The binder covered a surface of the ferredoxin subunit of an Amycolatopsis non-heme iron oxygenase where short strands and their neighbouring loops display acidic side chains beside exposed aromatic rings. It was a nanobody (VHH) of 120 residues, with three complementarity-determining regions (CDRs) on a supporting framework.

Target sequence: MTKRSTDTAPFPVCPDDELVLNEPRAAETPWGPVAVVRTGTGVYAVTDRCSHADVELSDGFVEGDTLECPAHFSRFCLRTGDALTLPAAEPVDTWTVTVLDGVISVAPRP

Starting binder sequence: QVQLQESGGGLVQAGGSLRLSCAASGSVSSIVGMGWYRQAPGKEREFVAGIDSGGSIAYADSVKGRFTISRDNDTVYLQMNSLKPEDTAVYYCAAVVRASRYRSKYKRYWGQGTQVTVSS

Predicted structure:
């Protein structure tokens, strides 16, 4: 278990109780900027940059399990990172989210 | 502050057309995009179409080829053709405003909504 799963340790983002429903939280991580989002179905993390433009997705709007870029109506599935509407055509990276001792942490996908 | 007023909703038979309008007023110079969302009874609100200040346009897959968004100054329009019963919803206009000269801050304003009902 530990041997396969961890070339990198989870990086703490914030206390679990500080992540407000449908309000993206920006985090600077060793792997770059990440937006962390709580929705009605869970907690998700995507790279905090729209794939179309140099705009932070953490400034965007949450609709269900999608995150909408605030500037250009590019929309991304929080579960998969897939671009759902133009002008973005490329997905964004997703990150593994864990809660350890009441702290939300992120790590690269296995 | 931005105020949005939708109009153009109503009852229409399947296959018909409607044109929605949304006029923005107030602090309109800071609007960076306007769009349409809809909410059917018992469903989550969903994106329909948007147009940004640079002229880029986005559509939800469910309306591509049938709906056209356009803008004239601070008014946005949604031309809805080939309407289906599943298009029945309250349609909401939204405007996204860049807050002040400080970057990375956006606020989304909503209209009151206009009902669109498509009967068989």
């Amino acid at each position: 278990m530990t041997k396969r799963s961890t070339d990198t340790a989870p990086f703490p983002v914030c206390p679990d109780d500080e992540l407000v429903l449908n309000e993206p939280r920006a985090a600077e991580t060793p792997w770059g900027p990440v937006a962390v989002v709580r929705t009605g179905t869970g907690v998700y993390a995507v790279t905090d940059r729209c794939s179309h433009a140099d705009v932070e997705l953490s400034d965007g709007f949450v609709e269900g399990d999608t995150l909408e870029c605030p500037a250009h109506f590019s929309r991304f599935c929080l579960r998969t990172g897939d671009a759902l509407t133009l002008p973005a055509a490329e997905p964004v990276d997703t990150w593994t989210v864990t809660v350890l001792d009441g702290v939300i942490s992120v790590a690269p996908r296995p | 502050q931005v105020q949005l007023q939708e109009s153009g909703g109503g009852l229409v038979q399947a296959g018909g057309s409607l044109r929605l309008s949304c006029a923005a007023s107030g602090s309109v110079s800071s609007i960076v995009g306007m769009g349409w969302y809809r909410q059917a009874p018992g469903k989550e609100r969903e994106f329909v179409a948007g147009i940004d200040s640079g002229g880029s346009i986005a559509y939800a897959d469910s309306v591509k080829g049938r709906f056209t968004i356009s803008r004239d100054n601070d008014t946005v329009y949604l031309q809805m053709n080939s309407l289906k019963p599943e298009d029945t919803a309250v349609y909401y206009c939204a405007a996204v405003v860049r807050a002040s000269r400080y970057r990375s801050k956006y606020k989304r304003y909503w209209g009151q909504g206009t009902q669109v009902t498509v009967s068989s």

Residues are numbered sequentially along each chain, not by an antibody scheme. All structures and outcomes described here were computed, and none was measured in the laboratory.

In the starting model, the binder's framework supplied Tyr37, which lay against target Glu63 and hydrogen-bonded to Glu68; Arg45, which formed a salt bridge with Glu63; and Phe47, which rested on Phe73 and Arg75. Asp52 of CDR2 met target His72. From CDR3, Val96 and Arg108 contacted target Phe61, Arg108 also paired with Glu63, and Tyr106 covered Asp59 and Pro70. Each variant carried one substitution in the binder and was compared with the reference, the best design up to that point, initially the starting sequence.

## Variant 1: G33I

G33I, in CDR1, gave a much poorer predicted binder. Gly33 had only grazed target Phe73, and with isoleucine the complex could not be modelled with confidence. A branched, wholly nonpolar side chain may have suited this spot badly, although no reliable contacts were available to show why.

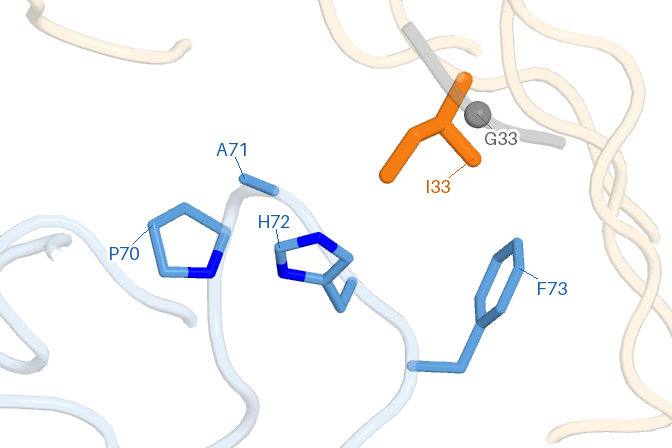
G33I beside target Pro70, Ala71, His72 and Phe73, with the old side chain gray, the new one orange and target residues blue, as in all close-ups. Throughout, dashed lines are the polar contacts of just the one model drawn; the text counts only contacts that most of the models share.

## Variant 2: I51M

With I51M in CDR2, predicted affinity was essentially unchanged. Isoleucine and methionine both made only marginal contact with target Phe73, so exchanging these hydrophobic residues probably mattered little to the interface. The reference kept Ile51.

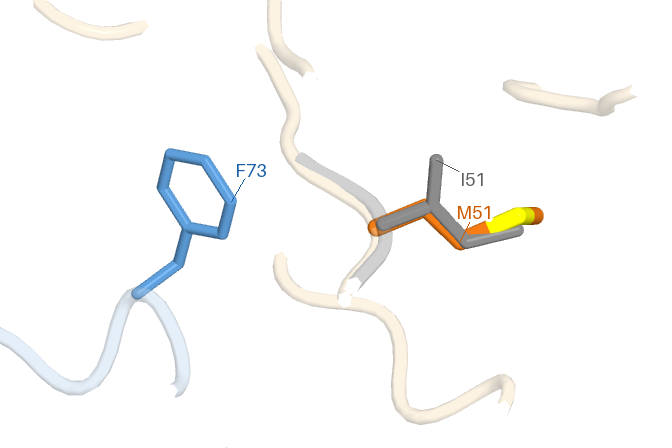
I51M near target Phe73.

## Variant 3: Y106A

The CDR3 substitution Y106A made the modelled interaction far weaker. Tyr106 had lain across target Asp59 and Pro70, whereas the alanine variant had no dependable binding orientation. Aromatic rings stack well against proline, and a methyl group presumably could not replace that surface.

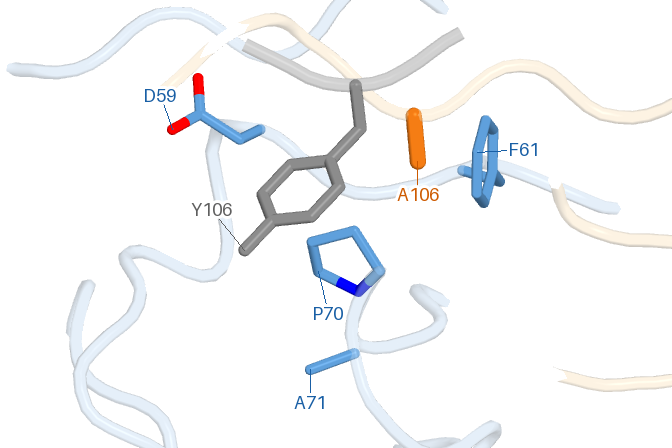
Y106A with target Asp59, Phe61, Pro70 and Ala71.

## Variant 4: G35L

Predicted binding was weaker after G35L in CDR1. Leucine turned the glycine's faint contact with target Phe73 into close packing, and binder Asp52 and Val96 also gained contact with that ring, but binder Phe47 lost it. The added bulk may have displaced a better aromatic pairing.

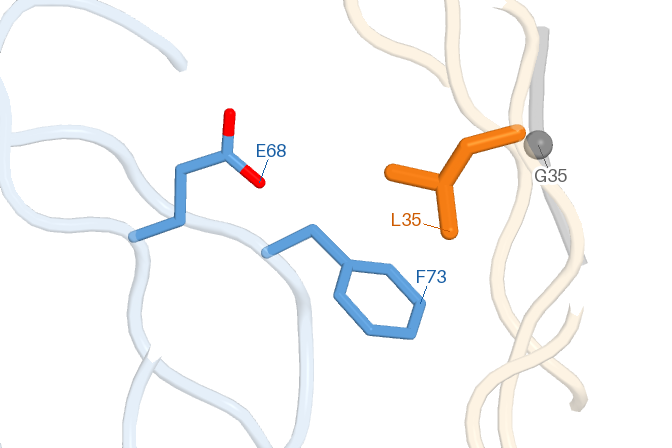
G35L with target Glu68 and Phe73.

## Variant 5: D52F

The modelled interface deteriorated sharply with D52F in CDR2. Asp52 had sat against target His72, and its replacement left the binder's placement uncertain. A phenyl ring was perhaps too large or too nonpolar for the space beside this target loop.

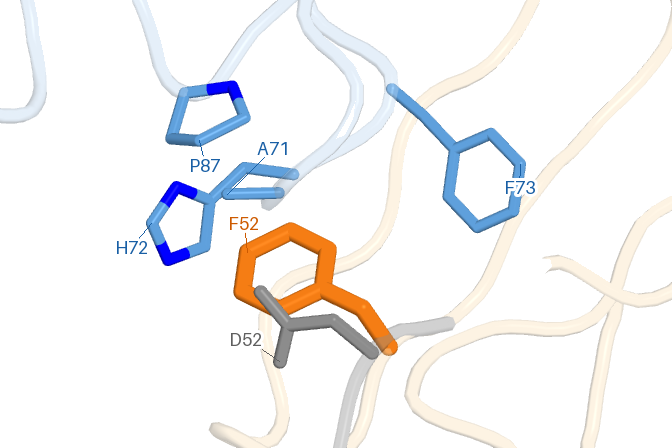
D52F alongside target Ala71, His72, Phe73 and Pro87.

## Variant 6: S104R

S104R, in CDR3, yielded a better predicted binder. Ser104 had just brushed target Asp59; arginine reached Pro24, Ser58, Asp59 and Gly60, though only lightly, while the adjacent binder Lys105 came to rest on Asp59. Arg104 formed no salt bridge, so the benefit may have come from extra positive charge near an acidic patch or from the repositioned lysine. This variant became the reference.

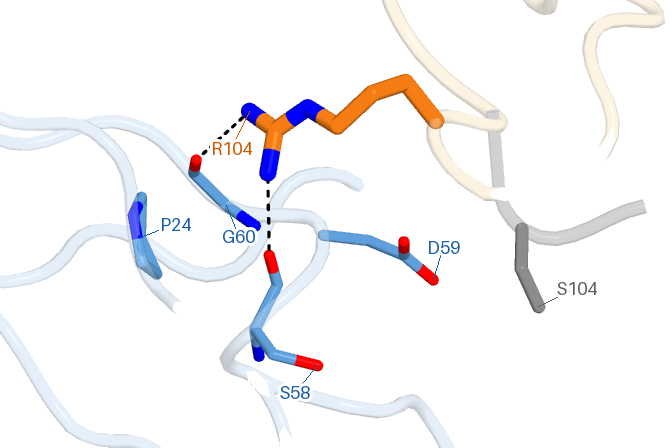
S104R with target Pro24, Ser58, Asp59 and Gly60, the old binder superimposed on the new pose.

## Variant 7: D52T

D52T left predicted binding about the same. In the new reference, Asp52 only skimmed target Ala71, His72 and Phe73, whereas threonine fitted more closely against the last two. Together with D52F, this suggested that a small polar residue was acceptable here and the negative charge dispensable. Asp52 was retained.

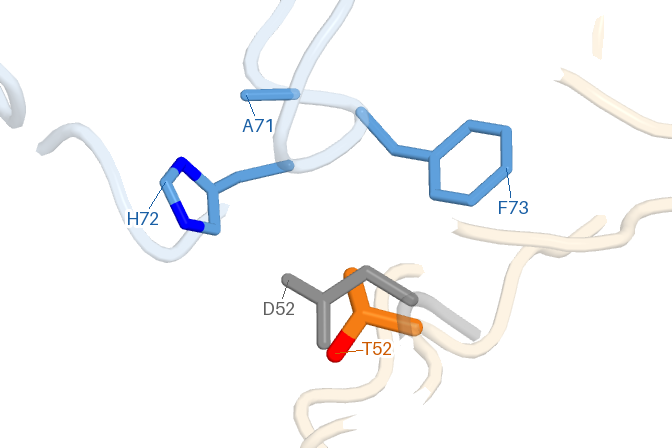
D52T next to target Ala71, His72 and Phe73.

## Variant 8: G50Y

Predicted affinity was much lower with G50Y in CDR2. Gly50 had been in slight contact with target Phe73, and the tyrosine variant produced no trustworthy complex. The absence of a side chain probably left room that the target's ring needed.

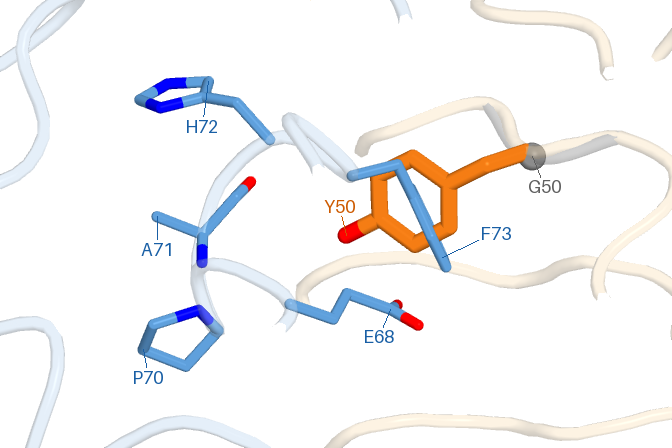
G50Y with target Glu68, Pro70, Ala71, His72 and Phe73, the variant overlaid on the earlier design's pose.

## Variant 9: V96Y

V96Y, at the base of CDR3, was a far poorer predicted binder. Valine had made a compact hydrophobic contact with target Phe61, but with tyrosine no convincing arrangement of the chains emerged. The larger ring plausibly crowded a space that valine already filled.

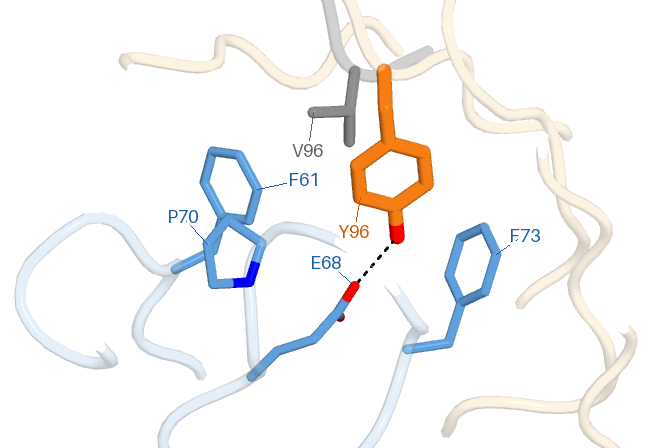
V96Y among target Phe61, Glu68, Pro70 and Phe73.

## Variant 10: Y106V

The modelled interaction became weaker with Y106V. Valine preserved the tyrosine's contacts with target Asp59 and Pro70 and added a backbone hydrogen bond to Asp59, but the binder shifted. Its Val32 and Val96 gained contacts with target Ala71 and Pro70, respectively. Meanwhile, binder Tyr37 lost its packing against Glu63, Arg45 its salt bridge to Glu63, and Phe47 its contact with Arg75, and binder Glu46 approached the like-charged Glu63. The shorter side chain apparently reached its partners at the framework's expense.

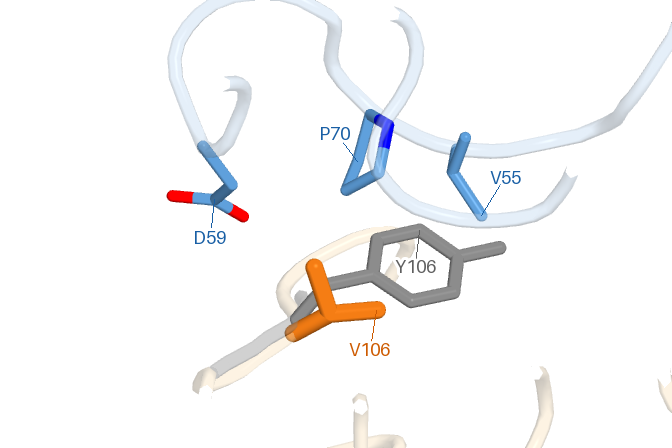
Y106V with target Val55, Asp59 and Pro70, the old binder superimposed on the new pose.

## Variant 11: R108L

R108L, in CDR3, led to far weaker predicted binding. In the reference, Arg108 lay on target Phe61 and formed salt bridges with both Glu63 and Glu68; the leucine variant could not be placed reliably. Leucine offers hydrophobic surface but no partner for carboxylates, which likely explained the loss.

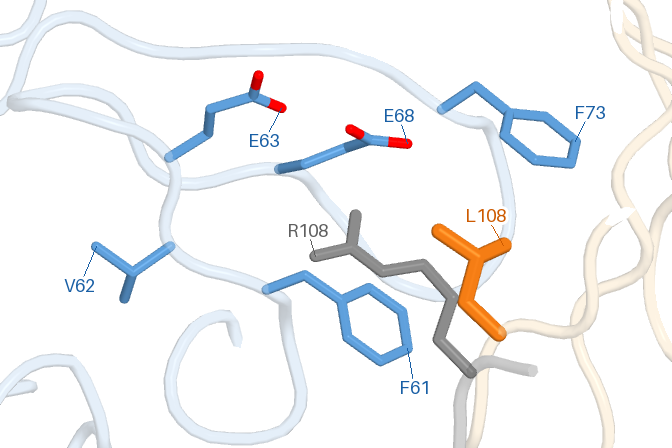
R108L facing target Phe61, Val62, Glu63, Glu68 and Phe73.

## Variant 12: R108V

With R108V, the modelled interface deteriorated severely. No well-defined complex replaced the one in which arginine had engaged target Phe61, Glu63 and Glu68. Valine is shorter than leucine and equally uncharged, consistent with a need for reach and positive charge.

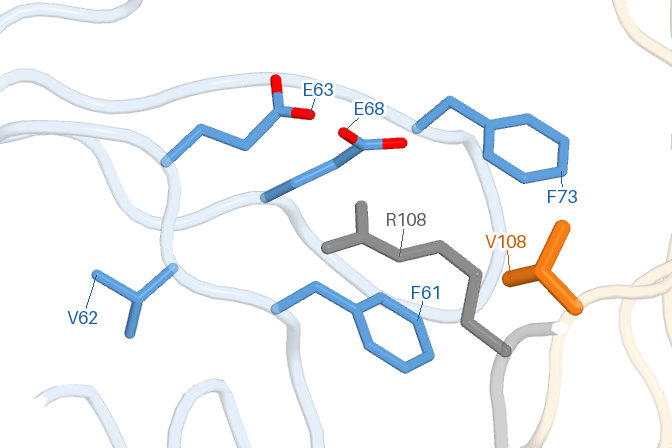
R108V facing target Phe61, Val62, Glu63, Glu68 and Phe73.

## Variant 13: G35Y

G35Y made predicted affinity far lower. Where glycine had sat at the edge of target Phe73, tyrosine left the binding mode unresolved. As leucine had also been unfavourable, and the larger tyrosine more so, space at this position appeared to be limited.

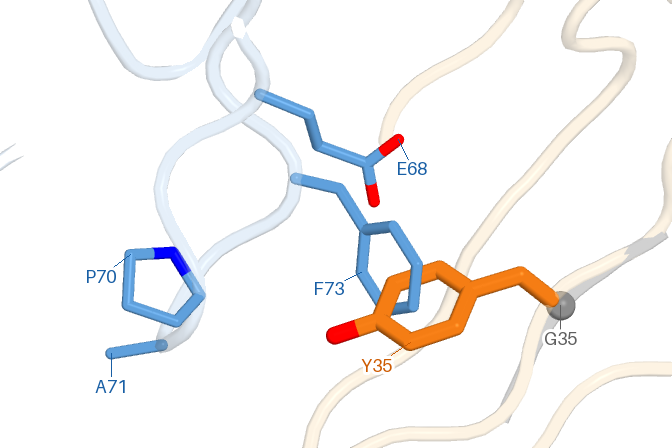
G35Y with target Glu68, Pro70, Ala71 and Phe73, the variant overlaid on the earlier design's pose.

## Variant 14: G33K

G33K made the modelled interaction much stronger. In place of glycine's glancing contact with target Phe73, lysine ran along Ala71, His72 and Phe73, formed a salt bridge with Glu68, and hydrogen-bonded to the backbone of Cys69 and His72. Elsewhere, binder Ala58 took over from Phe47 in contacting target Thr85, binder Tyr106 gained contact with Ala71, and binder Arg108 gave up its salt bridge to Glu68.

The contrast with G33I suggested that the site needed a slender, flexible chain able to deliver a positive charge to a carboxylate and backbone oxygens, which isoleucine cannot do. This variant, retaining S104R, became the reference.

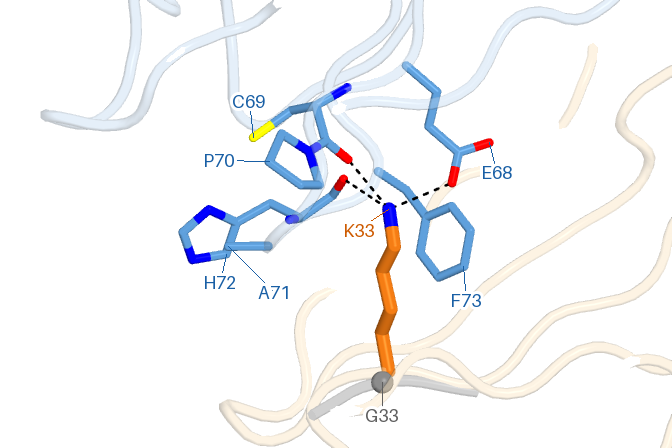
G33K with target Glu68, Cys69, Pro70, Ala71, His72 and Phe73.

## Variant 15: Y106Q

Y106Q produced a poorer predicted binder. Tyrosine had covered target Pro70 and Ala71, whereas glutamine kept only Pro70. New salt bridges, from binder Lys105 to target Asp59 and from binder Arg108 to target Glu68, did not compensate. As with alanine and valine, the likely deficit was the broad face of the aromatic ring.

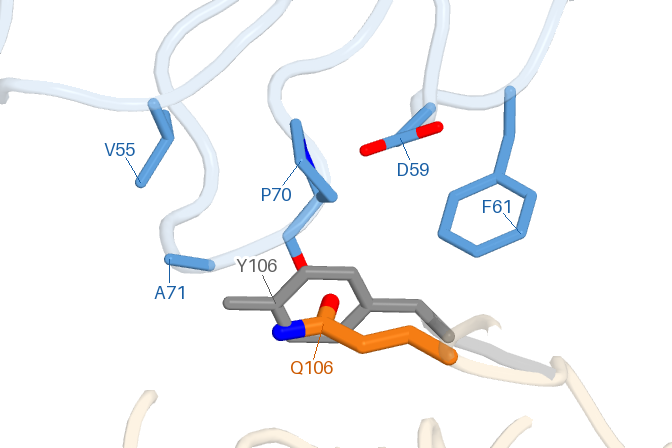
Y106Q with target Val55, Asp59, Phe61, Pro70 and Ala71.

## Variant 16: R103W

The modelled interface was little altered by R103W in CDR3. Arg103 had no persistent contact with the target, and tryptophan made only a tenuous one with Asp59. The position seemed too peripheral for its chemistry to matter much, and arginine stayed.

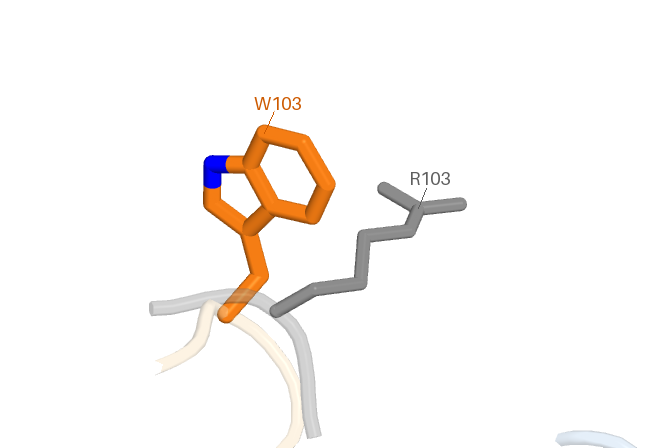
R103W, with no target residue close enough to be drawn.

## Variant 17: R108Q

Predicted binding was much weaker with R108Q. Glutamine still lay against target Phe61 but lacked arginine's salt bridge to Glu63, and binder Ala58 lost contact with target Thr85. Because the aromatic contact survived, this variant pointed most clearly to charge as what all three replacements of Arg108 were missing.

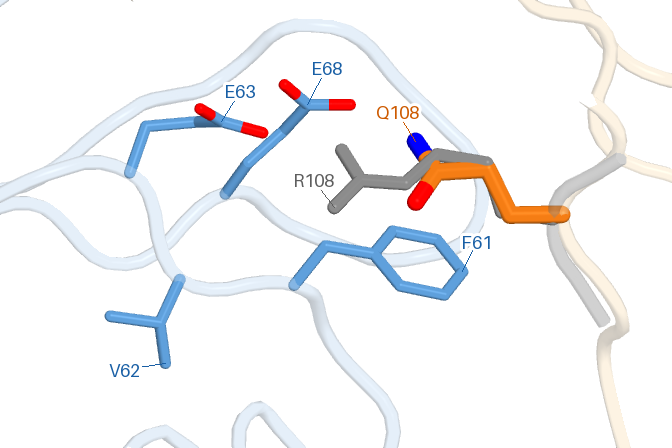
R108Q facing target Phe61, Val62, Glu63 and Glu68.

## Variant 18: V32L

V32L, in CDR1, brought no appreciable change in predicted affinity. Valine had lightly touched target Pro70 and Ala71, and leucine only Ala71, while binder Tyr106 exchanged its contact with Ala71 for one with Asp59. These small rearrangements apparently balanced out, and Val32 was kept.

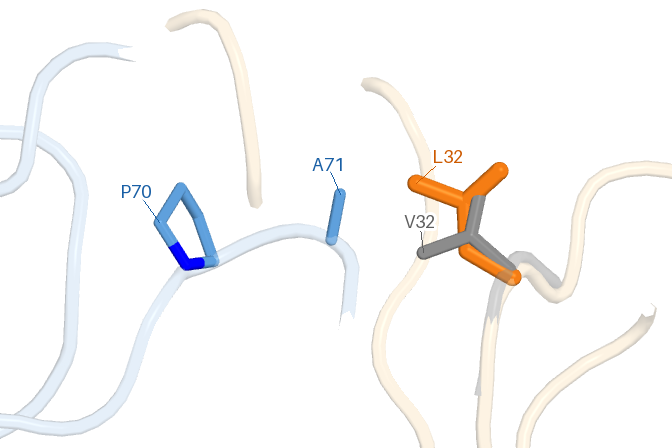
V32L near target Pro70 and Ala71.

## The final design and the target's preferences

The best design was variant 14, which combined S104R with G33K. It was a far better predicted binder than the starting nanobody, and its interface was modelled with confidence.

Final binder sequence: QVQLQESGGGLVQAGGSLRLSCAASGSVSSIVKMGWYRQAPGKEREFVAGIDSGGSIAYADSVKGRFTISRDNDTVYLQMNSLKPEDTAVYYCAAVVRASRYRRKYKRYWGQGTQVTVSS

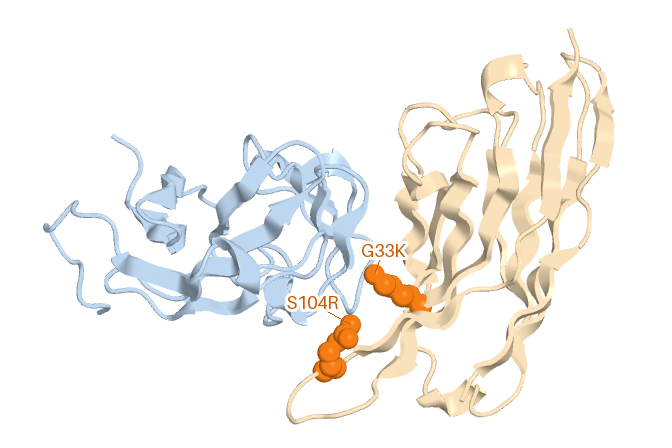
The whole final complex, with the target pale blue, the binder pale orange and the side chains that differ from the start as orange spheres.

Above all, the predictions favoured long, positively charged binder side chains placed to meet the target's acidic residues. Lys33 engaged target Glu68 and the adjoining loop backbone, and Arg108 paired with Glu63 while lying on Phe61. Arg104 was preferred to serine near target Asp59, beside Lys105, which contacted Asp59 and formed a salt bridge with Glu56 in the final model. Binder Tyr37, Arg45 and Phe47 supported the interface at target Glu63, Glu68, Phe73 and Arg75, although they were never substituted.

Around these charges, the models favoured a close fit: an aromatic ring at binder position 106 over target Pro70 and Ala71, a compact valine at 96 against Phe61, a small polar residue at 52 beside His72, and glycines at 35 and 50 next to Phe73. Binder positions 32, 51 and 103 tolerated the replacements tried, without benefit. The changes to avoid, according to the predictions, were removing the charge at 108, removing the ring at 106, placing a branched hydrophobic residue at 33, and adding bulk at 35, 50, 52 or 96.